The chemical problem at this site is to satisfy backbone hydrogen-bonding groups along the target's strands while also covering a helical surface that mixes hydrophobic and positively charged side chains. The target is a LysR substrate-binding domain-containing protein from Enterobacterales. Every structure and binding effect described here is predicted by computation, not measured.

Target sequence: MTFPEVDIHIKEPFRGDVEAMVKNGEVDLGIALSHPVESEKIQFRQLGKVVMVHVVSAAHPLEQRIPVSFADLHSWRHITFGSQETRIATTEYLGSPMLWRVESYSAMLEAALAGLGWASLPREFVDRELRAGTLIELRQQEYPHTDWIVGIDLLWSKQAPAGKAQRWLRDRLVKHKIFEQDRAGNRTTL

Starting minibinder: MKIEVELDGFSFDKVIKVEEKSDGVDEALSEIDSDFFIDFIRAILKGASEEELKENKDYPYLEL

Folding the sequences together gives this model.
Amino acid sequence: MTFPEVDIHIKEPFRGDVEAMVKNGEVDLGIALSHPVESEKIQFRQLGKVVMVHVVSAAHPLEQRIPVSFADLHSWRHITFGSQETRIATTEYLGSPMLWRVESYSAMLEAALAGLGWASLPREFVDRELRAGTLIELRQQEYPHTDWIVGIDLLWSKQAPAGKAQRWLRDRLVKHKIFEQDRAGNRTTL
Amino acid sequence: MKIEVELDGFSFDKVIKVEEKSDGVDEALSEIDSDFFIDFIRAILKGASEEELKENKDYPYLEL
């Protein structure tokens, strides 16, 4: 059964800024990790949350420094996700002077496994490696009891008139909170 | 409805374009089982493979 009245195209913005693409009308909806939204022309709603972790190879020197301080982290390369800016909320507060900005979670994982630095990744993405002990989670001295939780937001333009199908999809994505994690039995988010 | 997917696992970020191609959108949308549709979209956004999606015959909206 097909409904030729509506087509939906879903893709990753290889090097694109999700907020900018929504703002300029290139796409209708965006999904991104929460960060300070710069434009008042963009509406957003939370779809769920993800737990982020900092990890290293079991062979990385930081493994012997756990619980790590900010100073410890600043002494080693930080592998972080992002093609562009310091406004990426997931790592800004750490302030590492040695950064590799990587645009692929898989490449970040491989770099961390190779011992090239410490990486910040969704916990579910590295769960297998954490259980196997090939990656080690870096517990932080300054935040010994706090999970690093980041929201996942849906974004759309306040200015562009939304068609019926766009509104229908948007409302369902929000209503069902499609990225909401099970608090106890989280399986996979990526 | 046709759902075209271009996800390579390069980032968590996703963008969605919705095209209304003809009249009858309200009628088409009213025929969709929202629960099945949302489960299908969730699987796509969480990185389900094309093979996993094609093997699930419960997604009548799929046209890859």

The 64-residue binder starts with two strands paired to the target's backbone and its second helix against the target's Trp168, Arg172 and His176. Edits are always to the binder, and each variant is compared with the running best.

The first variant changes Val18 to Ser, Glu19 to Trp and Leu29 to Ala, and is expected to be a far weaker binder. No reliable pose emerges. Originally, Val18 lies against the target's Ala165 and Gln166, Glu19 pairs with the backbone of its Asp7, and Leu29 touches its Trp168. Losing hydrophobic bulk may be responsible, but the edits cannot be separated.

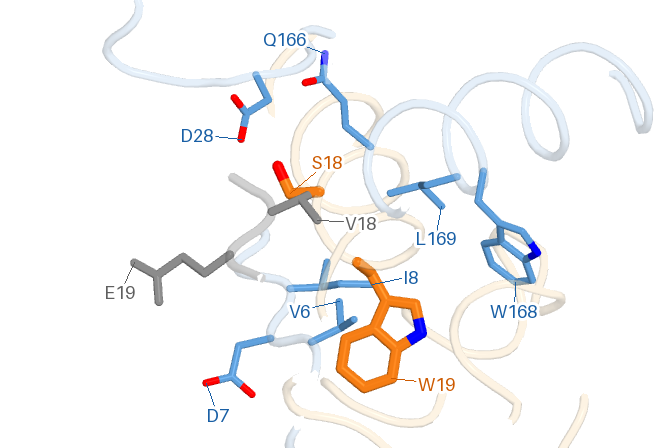
Val18 to Ser and Glu19 to Trp, laid onto the earlier pose near target Asp7, Asp28 and Gln166, with old side chains gray, new ones orange and target residues blue. Here and below, any dashes link polar atoms that lie close in one sampled model; the text goes by what most predictions agree on, which may be fewer bonds.

Gly9 to Gln, Asp35 to Ala and Arg42 to Met are together predicted to be neutral. In a loop, Gln9 adds a backbone bond to the target's Ser106 and reaches its Phe125. In the second helix, Met42 trades a hydrogen bond to target Ile178 for broader packing, while Ala35 makes no lasting contact. The starting design stays.

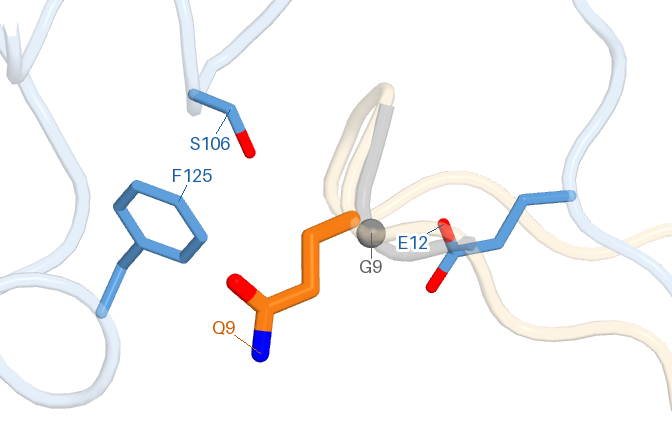
Gly9 to Gln, with target Glu12, Ser106 and Phe125.

With Ser34 to Glu, predicted affinity is higher. This second-helix serine only grazes the target's Trp168 and Arg172, whereas glutamate forms salt bridges with its Arg172 and Lys175 and a hydrogen bond with its His176. A long acidic side chain plausibly suits this basic patch. The variant becomes the running best.

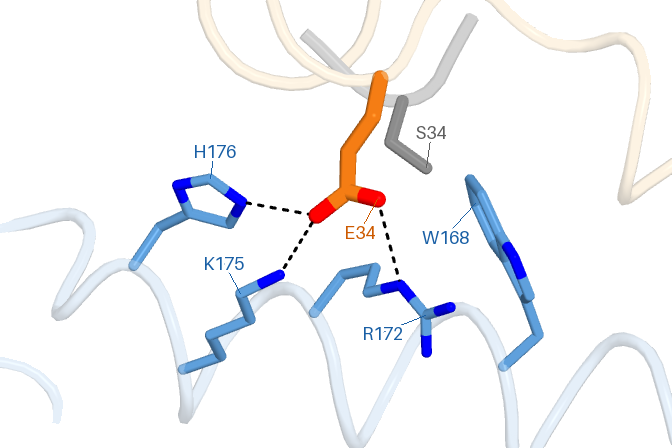
Ser34 to Glu, with target Trp168, Arg172, Lys175 and His176.

Combining Leu7 to Arg, Lys21 to Ala and Glu34 to Asp leaves predicted affinity about level. The shorter Asp34 keeps the bridge to target Arg172 but misses Lys175 and His176. In the loops, Ala21 gives up a salt bridge to target Asp7, and Arg7 touches target Glu12 as leucine does. The lost contacts may be dispensable or offset by gains at binder Phe10. Glu34 stays.

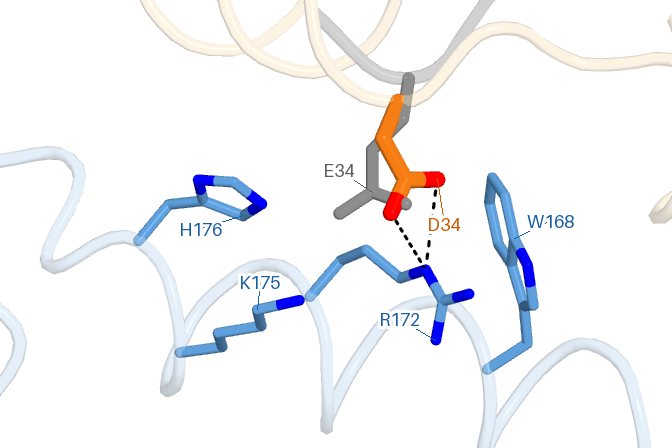
Glu34 to Asp, with target Arg172, Lys175 and His176.

Met1 to Leu with Glu31 to Val is comparable by the score and is set aside. The terminal leucine retains packing on the target's Val6 and Ile8, but both edited positions lose contact with its Phe3, apparently at little net cost.

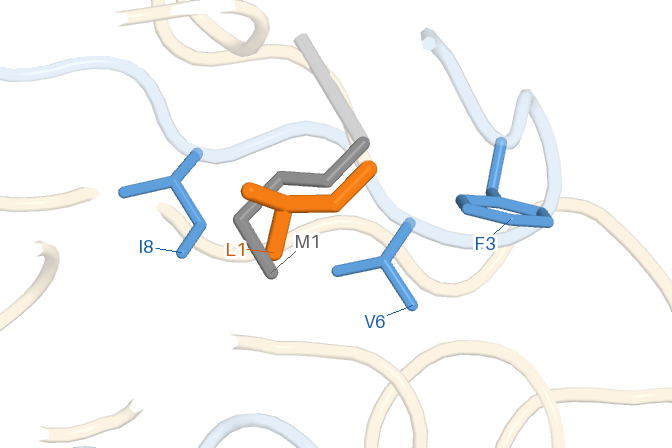
Met1 to Leu, with target Phe3, Val6 and Ile8.

Ala28 to Ile and Leu29 to Trp, both in the first helix, are predicted to be deleterious. Ala28 rests on the target's Phe3 and Glu5, while isoleucine merely brushes its Val6. Trp29 contacts target Trp168 just as leucine does, and binder Asp26 stops packing on target Lys164. The new shapes may seat the helix less well, though either edit could be the cause. Neither is kept.

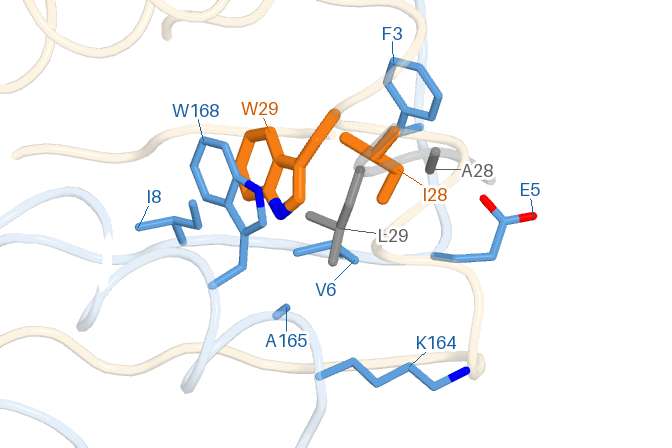
Ala28 to Ile and Leu29 to Trp, with target Phe3, Glu5, Val6 and Trp168.

Ile41 to Phe, in the second helix, is predicted to be neutral and is not adopted. Isoleucine touches only the target's Ile178, while the ring also reaches its Ile8, Ile10, Leu169 and Leu173. Binder Phe37 loses its contact with target Ile8, so the ring may partly replace existing packing.

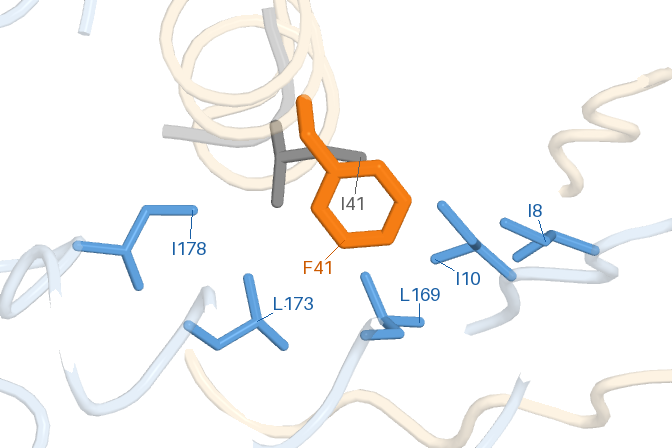
Ile41 to Phe, with target Ile8, Ile10, Leu169, Leu173 and Ile178.

Changing Glu52 to Asp in the third helix makes little difference to predicted affinity. Either acid forms a salt bridge with the target's Arg128, and glutamate remains.

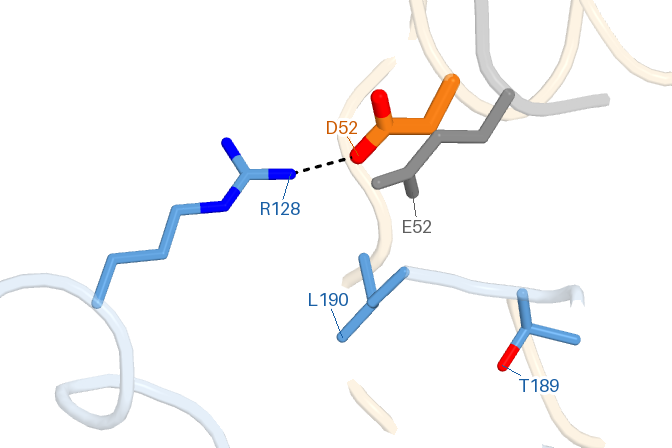
Glu52 to Asp, with target Arg128, Thr189 and Leu190.

The variant carrying Glu4 to Lys and Phe10 to Glu is superior by the score. In the first strand, Lys4 preserves backbone pairing with the target's Ile8 and Ile10 and packing on its His9. In the loop, Glu10 gives up phenylalanine's contact with target Phe14 and gains hydrogen bonds to target Ser104 and Ser106. A carboxylate suits those hydroxyls, but the charge reversal at position 4 may also contribute. Both edits enter the running best.

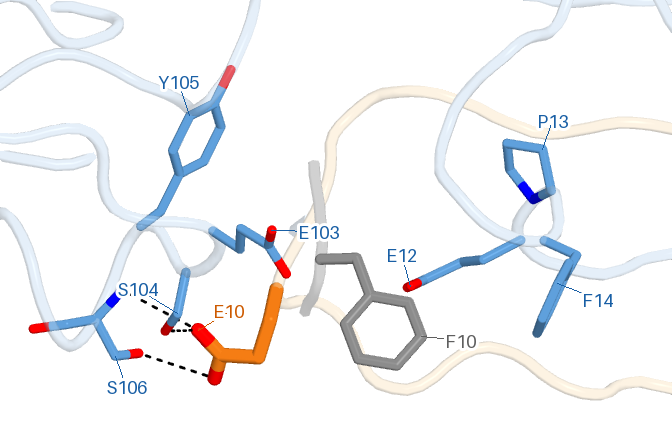
Phe10 to Glu, with target Phe14, Ser104, Tyr105 and Ser106.

Asp23 to Tyr is expected to bind about as well as the running best and is left out. Either side chain at this loop position hardly reaches the target's Glu5, so the ring has little to pack against.

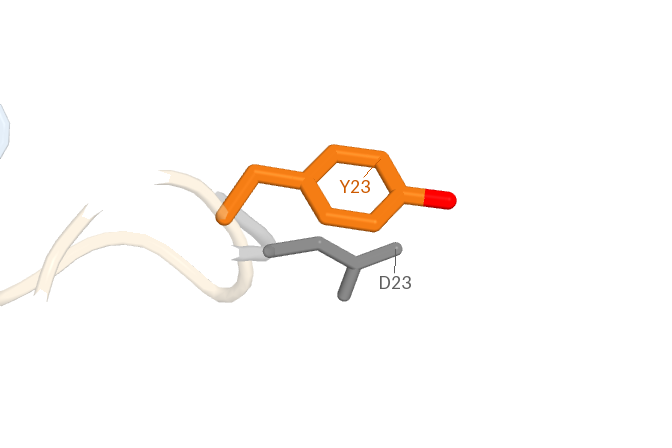
Asp23 to Tyr, with no target residue close enough to be drawn.

For Lys21 to Leu, predicted affinity is essentially unchanged. Leucine keeps the backbone bond to the target's Glu5 and packing on its Asp7 but cannot form the salt bridge, again suggesting that this charge is optional. Lysine stays for now.

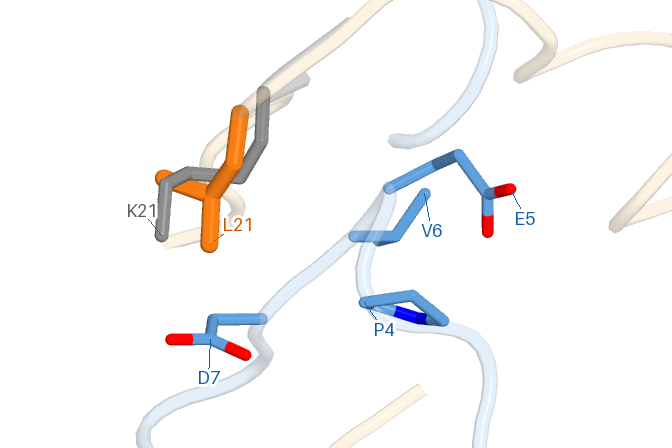
Lys21 to Leu, with target Glu5 and Asp7.

Lys21 to Ile, Ala28 to Phe and Asp58 to Tyr are jointly predicted to be beneficial. Ile21 makes the same contacts as the leucine just tried. Phe28 packs on the target's Phe3 and Val6, where alanine meets Phe3 and Glu5. Tyr58, in a loop, skims target Phe3, while aspartate has no stable contact. Better hydrophobic cover by Phe28 is a reasonable explanation, though no variant isolates it. All three edits are carried forward.

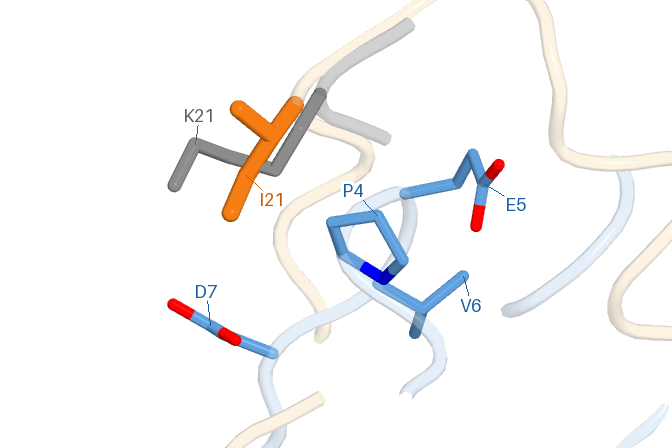
Lys21 to Ile, with target Pro4, Glu5, Val6 and Asp7.

Glu52 to Ala is equivalent by the score and is not retained. In the current pose, glutamate packs on the target's Leu190 and hydrogen-bonds to its backbone. Alanine loses both interactions, suggesting that they contribute little.

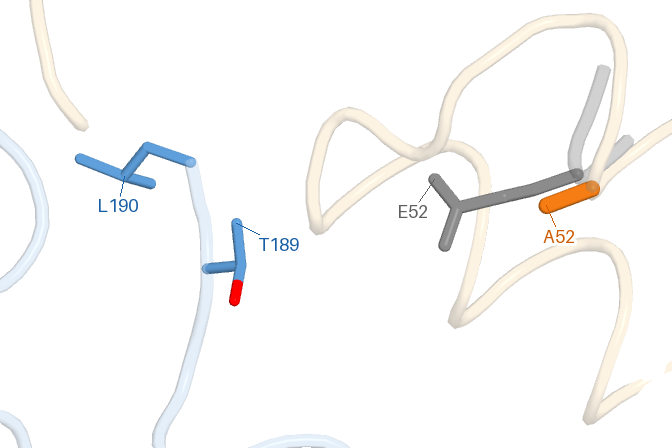
Glu52 to Ala, with target Thr189 and Leu190.

Asp8 to Ser, Ile16 to Val and Glu52 to Gln together leave predicted affinity much the same. Ser8, in a loop, replaces a like-charge approach to the target's Glu12 with a hydrogen bond. Val16 preserves the second strand's pairing and its packing on target Ile10, while Gln52 scarcely contacts target Leu190. The running best stands.

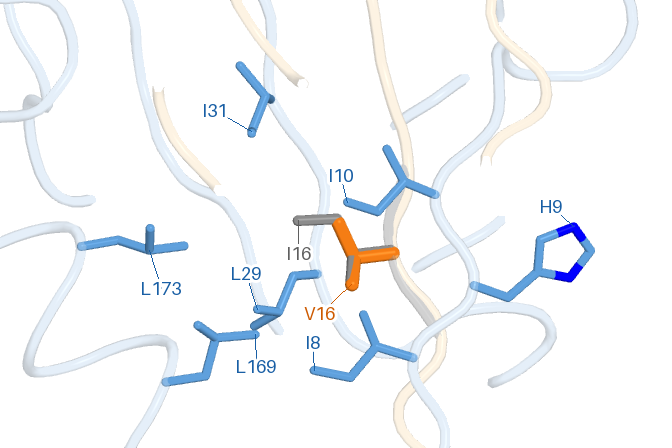
Ile16 to Val, with target Ile10, Leu29 and Ile31.

Glu52 to Arg is predicted to be neutral and is not kept. Arginine gives up the contacts with target Leu190 and only brushes target Thr188. Tolerance of acidic, neutral and basic residues suggests that this position is peripheral.

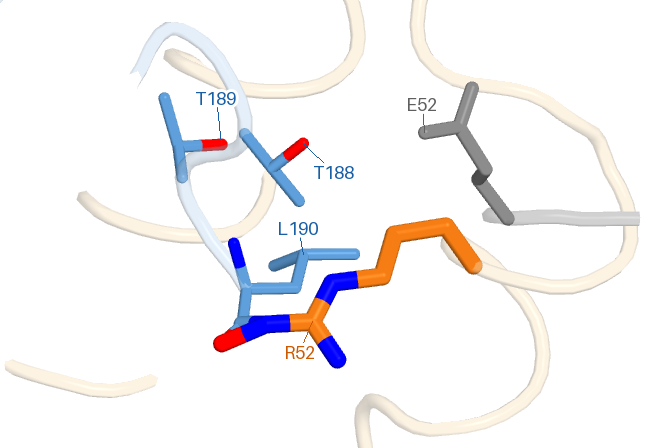
Glu52 to Arg, with target Thr188, Thr189 and Leu190.

The overall best design carries Glu4 to Lys, Phe10 to Glu, Lys21 to Ile, Ala28 to Phe, Ser34 to Glu and Asp58 to Tyr. Its modelled interface is confident, and it is expected to be a far stronger binder than the start.

Final sequence: MKIKVELDGESFDKVIKVEEISDGVDEFLSEIDEDFFIDFIRAILKGASEEELKENKYYPYLEL

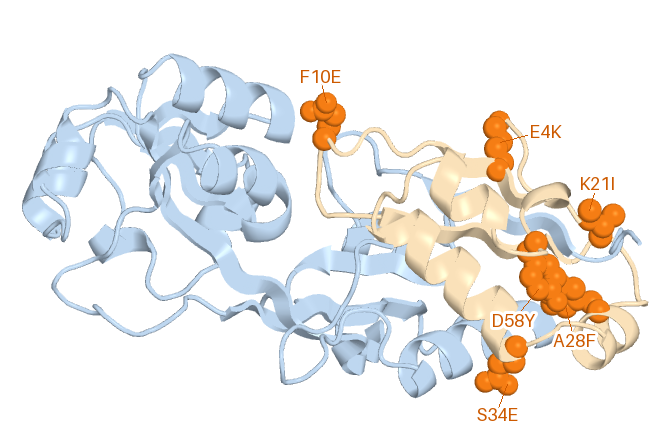
The final complex, with the target pale blue, the binder pale orange and side chains that differ from the start as orange spheres.

The predictions favor a binder that keeps its backbone paired with the target through positions 2 to 6 and 14 to 19, with hydrophobic Val15, Val18, Leu29, Phe37 and Ile38 covering the adjoining surface. The clearest side-chain preference is an acid at binder position 34, facing target Arg172 and Lys175. Less certainly, they favor Glu10 beside target Ser104 and Ser106, together with Lys4, and an aromatic ring at position 28 over target Phe3 and Val6, together with Ile21 and Tyr58. Binder positions 21, 23, 41 and 52 tolerate the substitutions tried, and extra contacts alone do not ensure higher predicted affinity. The combinations to avoid are Ile28 with Trp29 and, above all, Ser18 with Trp19 and Ala29.